The starting design is a nanobody that has no well-defined place on its target, the UPF0102 protein ELI_05985 from Erythrobacter litoralis. All structures and outcomes here are computed predictions, and none comes from an experiment.

Target sequence: MKRQIAERSGRDGERRAALWLRAKGWSILAQRVKTPRGEIDLVAKRGKLVAFVEVKWRKTRAELDHAIDEYRLSRVAAAAEAIAHDYAQDGEDYRIDVILLAPGSFPRHIANAWQP

Starting nanobody: EVQLVESGGGLVQAGGSLRLFCAASGFTISNYGTAWLRQAPGKRREWVADILFTGDINYADSVKDRFTISRDNAKNTVSLQMNSLKPEDTAIYFCARRYFGRIRRNRDDDDYYDYWGQGTQVTVSS

In silico complex, binder last:
């Protein structure tokens, strides 16, 4: 029960992030992609740039300012590198983005969040 | 300031061994892929080996089973142990940092890398 409720909340967040990205001109290529190195929430493309997107829900508006978990992002980066050639063609680029969601706030889009 | 500095090159007899080092400063080496490339006189630069930030290791067929790449996170270095050296291994050896987020079909492509060391000469005499 509690796991199923958490999954529905995560799917709602991912759906909201995908709609918001589409409004900003991104195409959504895939959602909830499983890889040998982990799962990627969204894969989006605009022009010759592919974003592998981590969607995170914060309980409050104040928590939107909290630091992003660096080792979580490193896992997302490892997963993205494993499948990037399926979404970005030779000569194209990819990056890791984060979308933070909170009640009563517009999504916060952090572009290129993995810059170690 | 991001820097890569190679060392450990020299003159060695065929069948001998050398160990090259690539010291990184201005960034944490374990957050990036690092590659070794080499350029023989009159030839194009070619990829030799890499270690990805995940720890995955790849080798060119010409050096497989003779060369070993490794990373020392505490010393912020990548090294290349070269065994059973041949005259054909004579080249300037460069370490290079992989640009995260680029797709290139050929690992020899310079666009695959955003920072390069100055190179270290390896000469293998017969």
């Amino acid at each position: 029960m509690k796991r199923q409720i958490a999954e529905r909340s995560g799917r709602d967040g991912e759906r909201r992030a995908a709609l918001w990205l589409r409004a900003k001109g991104w195409s959504i290529l895939a959602q909830r992609v499983k890889t040998p190195r982990g799962e990627i929430d969204l894969v989006a493309k605009r022009g010759k740039l592919v974003a592998f997107v981590e969607v995170k829900w914060r309980k409050t508006r104040a928590e939107l300012d909290h630091a992003i978990d660096e080792y979580r992002l490193s896992r997302v980066a490892a997963a993205a590198e494993a499948i990037a050639h399926d979404y970005a063609q030779d000569g194209e680029d990819y990056r890791i983005d984060v979308i933070l969601l909170a009640p009563g706030s517009f999504p916060r889009h952090i572009a290129n969040a993995w810059q170690p | 300031e991001v820097q890569l500095v190679e060392s450990g090159g020299g003159l060695v007899q065929a069948g001998g061994s050398l160990r090259l080092f690539c010291a990184a400063s201005g960034f944490t080496i374990s957050n990036y892929g690092t590659a070794w490339l080499r350029q023989a006189p009159g030839k194009r630069r070619e990829w030799v080996a890499d270690i990805l930030f995940t720890g995955d290791i790849n080798y060119a067929d010409s050096v497989k089973d003779r060369f070993t790449i490794s990373r020392d996170n505490a010393k912020n270095t990548v090294s290349l142990q070269m065994n059973s050296l041949k005259p054909e291994d004579t080249a300037i050896y460069f370490c290079a940092r992989r640009y995260f987020g680029r797709i290139r079909r050929n690992r020899d492509d310079d666009d695959y890398y955003d920072y390069w060391g100055q190179g270290t000469q390896v000469t293998v005499s017969s």

Residues are numbered sequentially along each chain, not by an antibody scheme. Every swap is in the nanobody, whose binding loops are CDR1, CDR2 and CDR3. Each mutant is made from the best design so far, and its swaps carry forward only if it comes out ahead.

## Mutant 1: position 100

What happens on changing Phe100 to Pro, at a CDR3 position with no reliable contacts? The swap is predicted to be deleterious. Neither version settles on the target, so contacts cannot explain the difference.

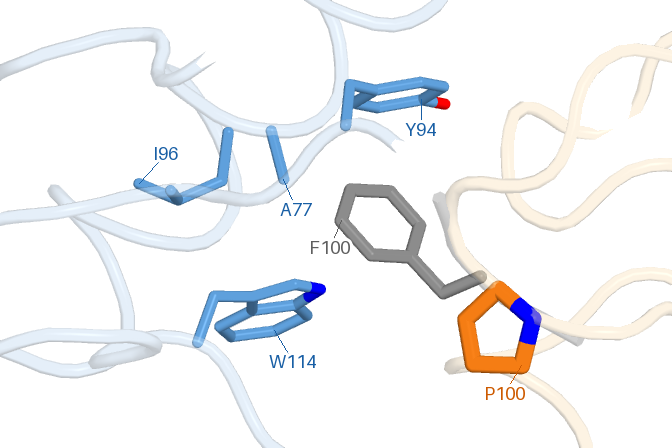
Phe100 to Pro near target Ala77, Tyr94, Ile96 and Trp114, with the old side chain gray, the new one orange and target residues blue. Here and below, any dashes link polar atoms that lie close in one sampled model; only those that persist from model to model count as bonds in the text.

## Mutant 2: positions 31 and 101

How about Asn31 to Val in CDR1 with Gly101 to Tyr in CDR3, neither of which has a definite partner? The pair comes out behind in the prediction. Placement remains uncertain and offers no explanation.

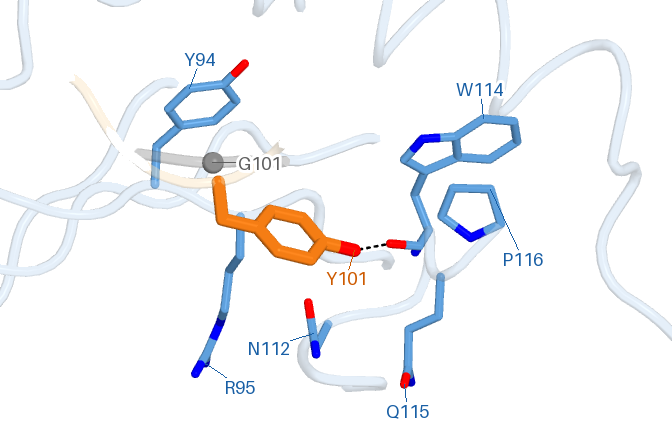
Gly101 to Tyr near target Tyr94, Arg95, Trp114 and Pro116.

## Mutant 3: positions 56 and 99

Asp56 in CDR2 and Tyr99 in CDR3 also lack dependable contacts. What follows from changing Asp56 to Asn and Tyr99 to Arg? Predicted affinity rises sharply, making this the best design so far.

The nanobody now takes a defined position, with CDR2 against the target helix bearing Glu81 and CDR3 along the target strand bearing Tyr94. Yet neither new residue touches the target consistently. The more positive charge may suit this acidic site, or the loops may shift, but the contacts do not say, and neither swap can be credited alone.

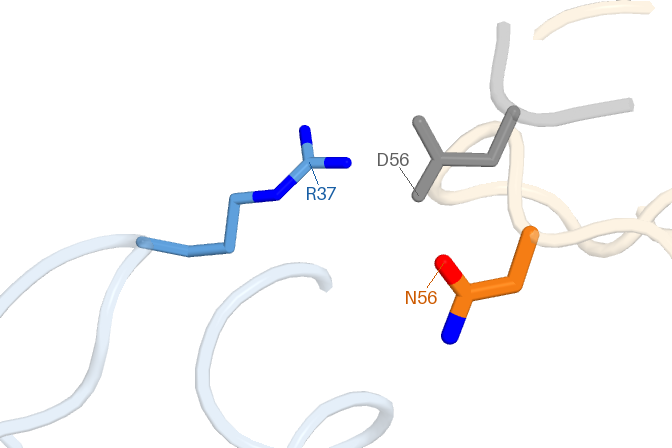
Asp56 to Asn, shown with target Arg37.

## Mutant 4: positions 54 and 103

Thr54 hydrogen-bonds to target Arg37 and Glu81 and rests against Ala78. Ile103 nestles among target Ala84, Ala88, Gln89 and Tyr94, while its backbone pairs with Gly91 and Glu92. How do Thr54 to Phe and Ile103 to Thr fare together?

This is a far poorer predicted binder, with no reliable placement. A ring may crowd the helix, and threonine may be too polar for the patch around position 103.

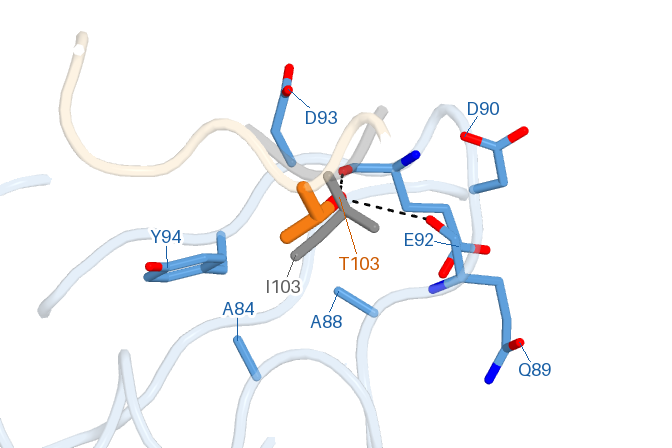
Ile103 to Thr among target Ala84, Ala88, Gln89 and Tyr94.

## Mutant 5: positions 52, 100 and 101

Leu52 grazes target Glu81, Phe100 lies against target Ala77, Tyr94, Ile96 and Trp114, and Gly101 pairs its backbone with that of target Tyr94. What comes of Leu52 to Tyr, Phe100 to Glu and Gly101 to Tyr?

Predicted affinity falls steeply, and the arrangement becomes uncertain. Putting a charge on a hydrophobic patch is probably costly, though any of the three swaps could contribute.

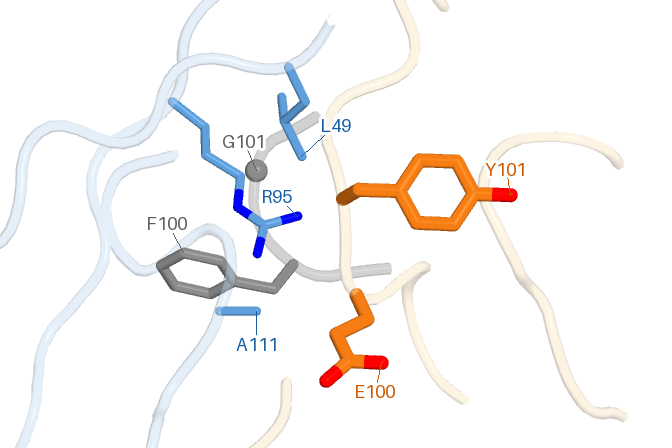
Phe100 to Glu and Gly101 to Tyr, with the old binder overlaid on the new pose near target Leu49, Arg95 and Ala111.

## Mutant 6: position 101

What if the only swap is Gly101 to Met, at the backbone hydrogen bond to target Tyr94? It is predicted to be strongly deleterious, leaving no dependable contacts. Methionine has the same backbone groups, so the likely problem is a lack of room, or a backbone shape that glycine adopts more easily.

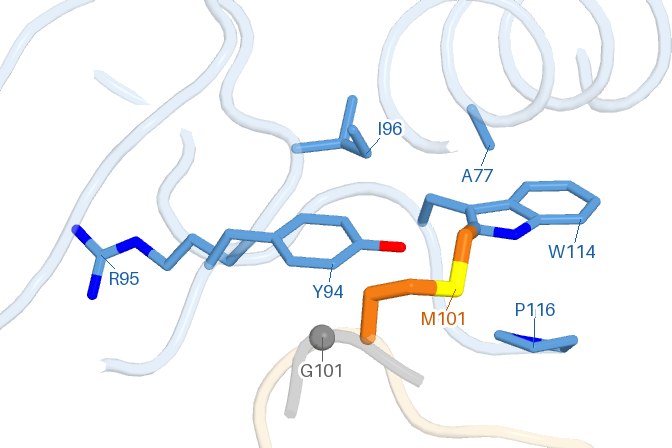
Gly101 to Met beside target Tyr94, Arg95, Ile96 and Trp114.

## Mutant 7: position 104

In CDR3, Arg104 forms a salt bridge with target Asp93 and hydrogen-bonds to the backbone of target Gly91 and Glu92. Where does Arg104 to Ser lead? The mutant comes out far behind in the prediction and loses its clear placement. Short, uncharged serine probably cannot reach these partners, and it cannot form the salt bridge.

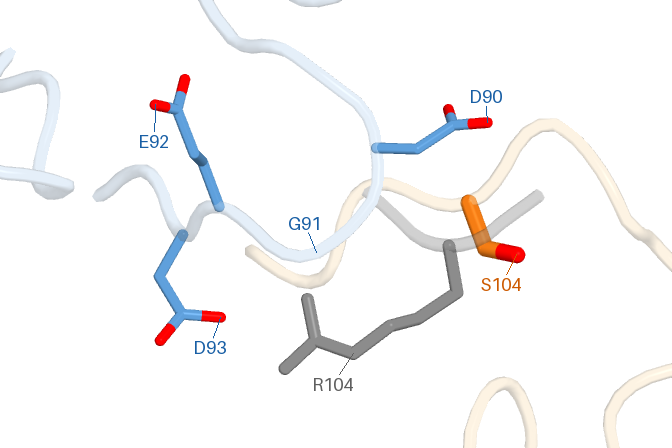
Arg104 to Ser beside target Asp90, Gly91, Glu92 and Asp93.

## Mutant 8: positions 52, 55 and 100

Leu52 only brushes target Glu81, its CDR2 neighbor Gly55 has no lasting contact, and Phe100 covers the hydrophobic patch around target Ile96. What is the effect of Leu52 to His, Gly55 to Phe and Phe100 to Tyr?

Predicted affinity drops a long way, and no definite interface remains. The added hydroxyl may suit the patch poorly, but the CDR2 swaps could equally be responsible.

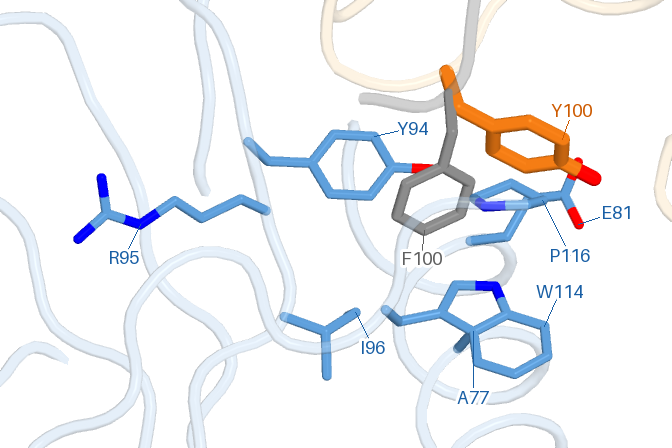
Phe100 to Tyr near target Ala77, Tyr94, Ile96 and Trp114.

## Mutant 9: positions 102 and 104

Arg102 and Arg104 both make salt bridges to target Asp93. How does the design respond to Arg102 to Gly with Arg104 to His? It becomes a much poorer predicted binder with an uncertain position. Glycine has no side chain and histidine is mostly neutral, so lost charge pairing is a plausible cause.

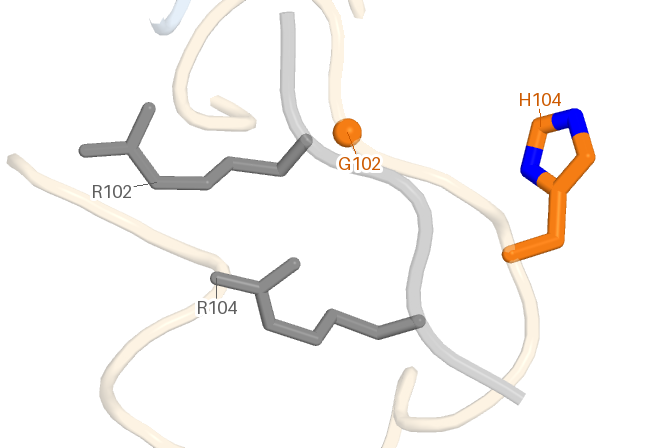
Arg102 to Gly and Arg104 to His, with the old binder overlaid on the new pose and no target residue within drawing distance.

## Mutant 10: position 103

What does Ile103 to Thr do alone, where isoleucine meets target Ala84, Ala88, Gln89 and Tyr94? The swap is predicted to be highly deleterious, and the nanobody no longer settles. It therefore does harm even without the Phe54 of mutant 4. A hydroxyl is probably unwelcome on this largely nonpolar surface.

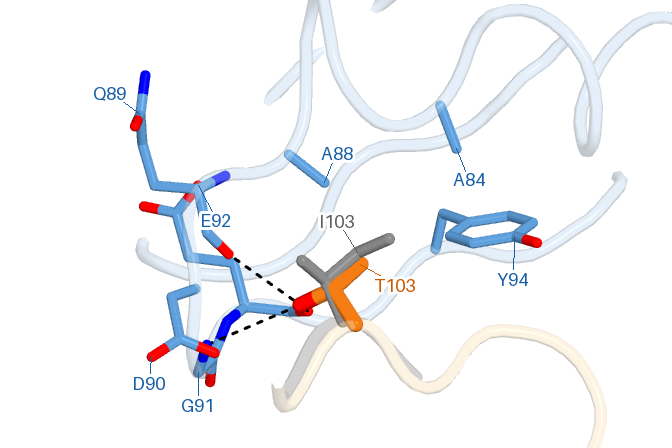
Ile103 to Thr with target Ala84, Ala88, Gln89 and Tyr94.

## Mutant 11: position 100

Phe100 sets its ring against target Ala77, Tyr94, Ile96 and Trp114. How does Phe100 to Met compare? Predicted affinity falls heavily, with no trustworthy placement. Hydrophobicity alone seems insufficient: a flat, rigid ring probably fits beside the target's aromatic residues better than a flexible chain does.

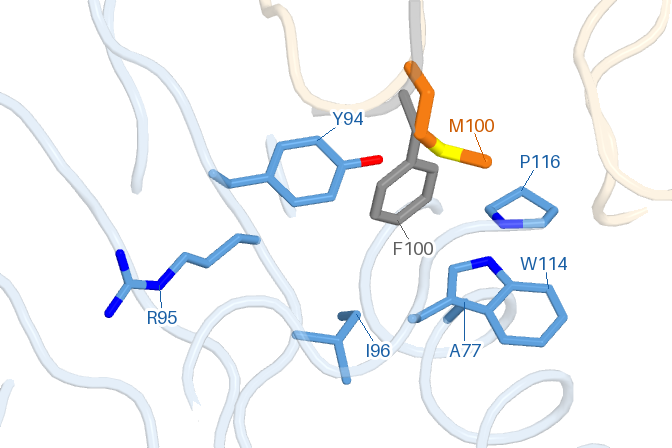
Phe100 to Met near target Ala77, Tyr94, Ile96 and Trp114.

## Mutant 12: positions 31, 53 and 101

Asn31 touches target Pro116, Phe53 lies on the target helix at Ala77, Ala78 and Glu81, and Gly101 bonds to target Tyr94. What results from Asn31 to Trp, Phe53 to Arg and Gly101 to Tyr?

The trio lands far behind in the prediction, without a defined interface. Losing Gly101 may be enough, judging by mutant 6, so little can be concluded about the other two swaps.

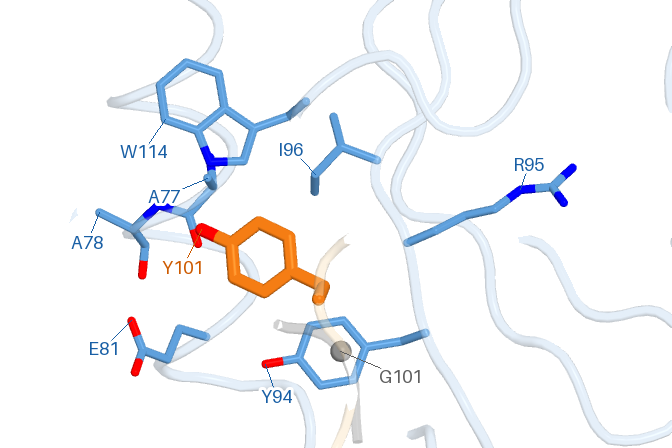
Gly101 to Tyr among target Ala77, Glu81, Tyr94 and Trp114.

## Mutant 13: position 32

Tyr32 in CDR1 leans on target Pro116 and hydrogen-bonds to its backbone. What does Tyr32 to Ile bring? The result is a far poorer predicted binder whose position is unclear. Isoleucine offers neither a ring to lay against proline nor a hydroxyl, and either absence may matter.

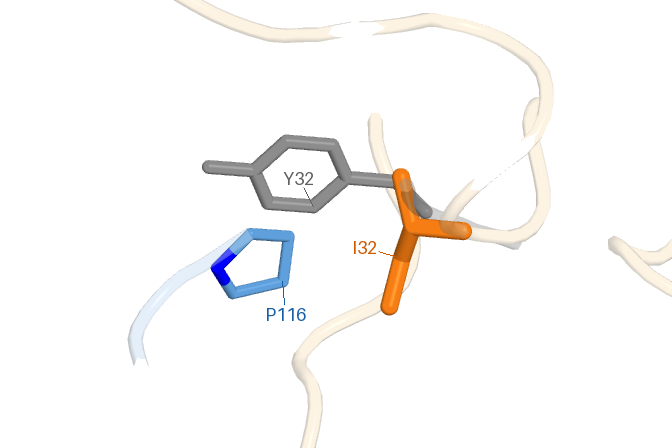
Tyr32 to Ile beside target Pro116.

## Mutant 14: positions 53, 54 and 103

Phe53 and Thr54 sit on the target helix around Ala78 and Glu81, while Ile103 lies between target Ala84, Ala88, Gln89 and Tyr94. What happens with Phe53 to Ile, Thr54 to Ser and Ile103 to Val? Together they are predicted to be strongly beneficial, and all three join the best design so far.

Ile53 rests on target Ala78 and Glu81, giving up Ala77 but adding a backbone hydrogen bond to Glu81. Ser54 keeps the backbone bonds to target Arg37 and Glu81 and now presses against Arg37. Val103 leaves target Ala84 but retains its other partners. Elsewhere, Arg102 loses some packing against target Asp93, and Arg105 its salt bridge to target Asp90. Smaller side chains of similar character may let the loops seat more comfortably, though no single swap can claim the gain.

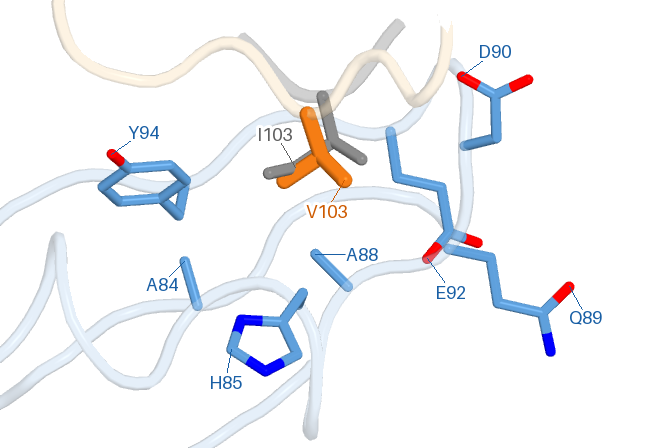
Ile103 to Val among target Ala84, Ala88, Gln89 and Tyr94.

## Mutant 15: position 31

Asn31 now touches target Trp114 and Pro116. How does Asn31 to Tyr turn out? Predicted affinity rises, and this becomes the best design so far. Tyr31 keeps both partners and also reaches Glu70 and Ser74 on the target helix. Its ring probably helps by spanning the space between the helix and the end of the target chain.

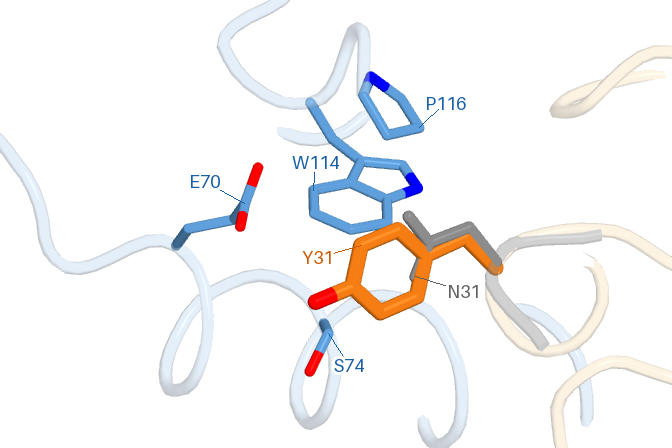
Asn31 to Tyr with target Glu70, Ser74, Trp114 and Pro116.

## Mutant 16: positions 101, 102 and 103

Gly101 bonds to target Tyr94, Arg102 pairs with target Asp93, and Val103 tucks against target Ala88, Gln89 and Tyr94. What follows from Gly101 to Arg, Arg102 to His and Val103 to Trp?

The mutant trails far behind in the prediction and has no reliable placement. Two bulky additions and a lost salt bridge could all disturb the pairing of CDR3 with the target backbone.

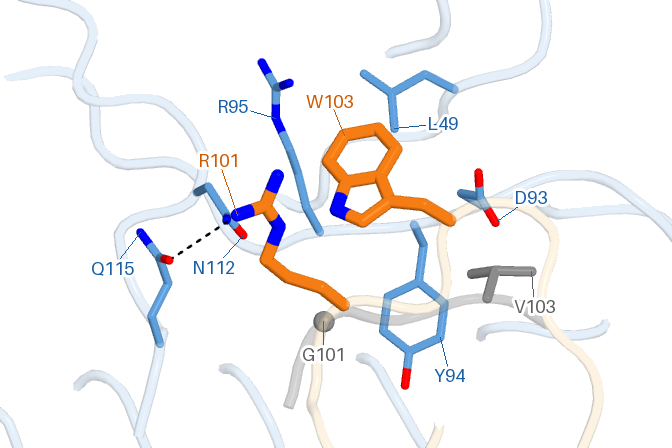
Gly101 to Arg and Val103 to Trp, with the old binder overlaid on the new pose near target Asp93, Tyr94 and Arg95.

## Mutant 17: positions 31 and 58

Tyr31 contacts target Glu70, Ser74, Trp114 and Pro116, whereas Asn58 in CDR2 has no regular partner. What do Tyr31 to Asn and Asn58 to His do together? Predicted affinity falls sharply.

The nanobody stays in place, but Asn31 reaches only target Trp114 and Pro116. Hydrogen bonds from Tyr32 to target Pro116 and from Ser54 to target Glu81 disappear, although Val103 gains contact with target Ala84. Losing the ring probably explains part of the fall, and His58 may contribute indirectly.

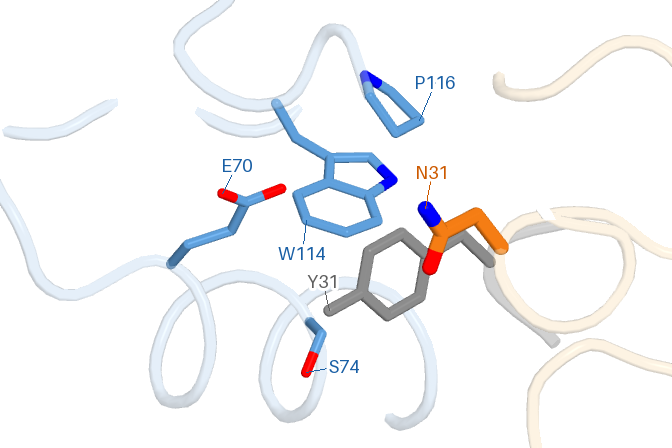
Tyr31 to Asn with target Glu70, Ser74, Trp114 and Pro116.

## Mutant 18: position 33

Gly33 in CDR1 makes only glancing contact with target Glu81. What is the effect of Gly33 to Asn? It is predicted to be severely deleterious, and the placement becomes doubtful. So light a contact hardly explains this, but a side chain here may crowd neighboring loops or alter the shape of CDR1.

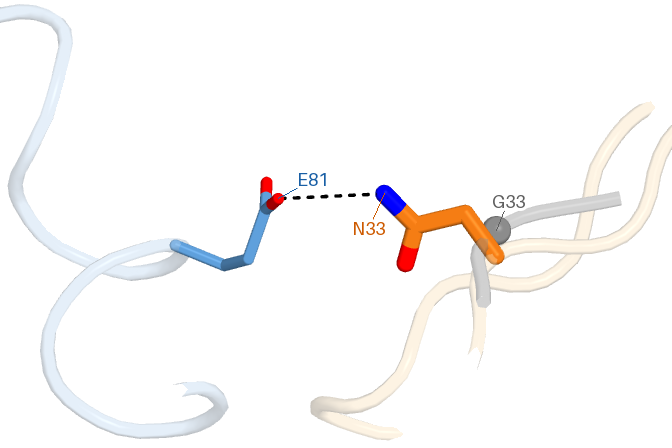
Gly33 to Asn near target Glu81.

## Mutant 19: position 31

How does Tyr31 to Met fare, where the ring stretches from target Glu70 and Ser74 to Trp114 and Pro116? It gives a much poorer predicted binder with no settled interface. Methionine presumably lacks the broad, rigid surface that lets tyrosine touch both regions.

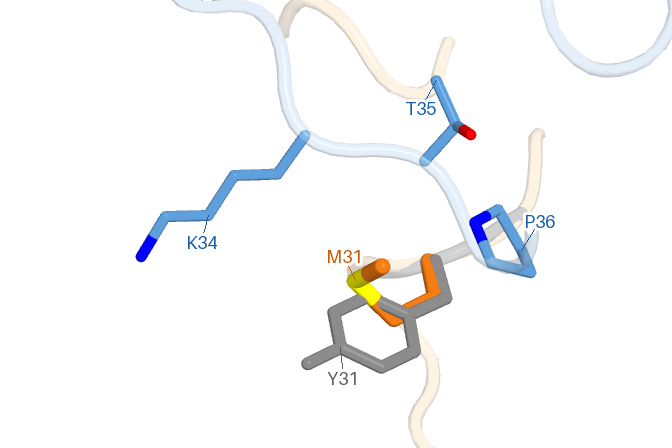
Tyr31 to Met, with the old binder overlaid on the new pose near target Lys34, Thr35 and Pro36.

## The final design and what the target favors

The best design overall is mutant 15, far ahead of the start in the prediction and with a confidently modelled interface. It carries Asn31 to Tyr, Phe53 to Ile, Thr54 to Ser, Asp56 to Asn, Tyr99 to Arg and Ile103 to Val.

Final sequence: EVQLVESGGGLVQAGGSLRLFCAASGFTISYYGTAWLRQAPGKRREWVADILISGNINYADSVKDRFTISRDNAKNTVSLQMNSLKPEDTAIYFCARRRFGRVRRNRDDDDYYDYWGQGTQVTVSS

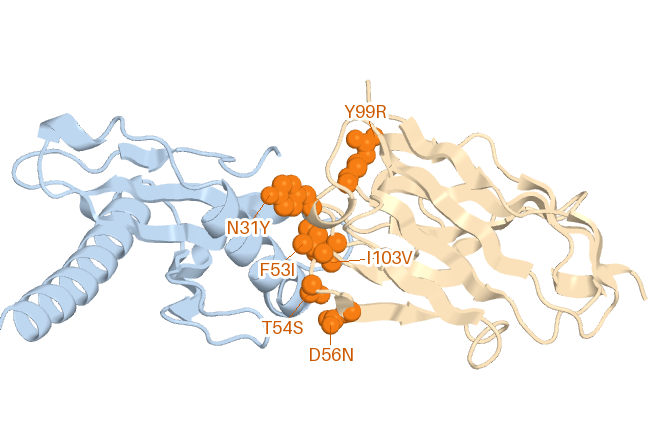
The whole final complex, with the target pale blue, the binder pale orange and side chains that differ from the start as orange spheres.

The predictions favor a CDR3 whose backbone pairs with target Gly91, Glu92 and Tyr94. It does best with phenylalanine at 100 for the hydrophobic patch, glycine at 101, and a compact, branched, nonpolar residue at 103. Positive charge suits the neighboring acids: in the final model, Arg102 and Arg104 bridge to target Asp93, and Arg105 to target Asp90.

In CDR2, the predictions favor modest side chains around target Glu81, with Leu52 and Ile53 supplying packing and Ser54 hydrogen bonds. In CDR1, they favor tyrosines at 31 and 32 around target Pro116, followed by glycine at 33. Asn56 and Arg99 are worth keeping as a pair despite their lack of steady contact. The changes to avoid are adding side chains at 33 or 101, removing the rings at 31, 32 or 100, making 103 polar, and giving up the arginine at 104.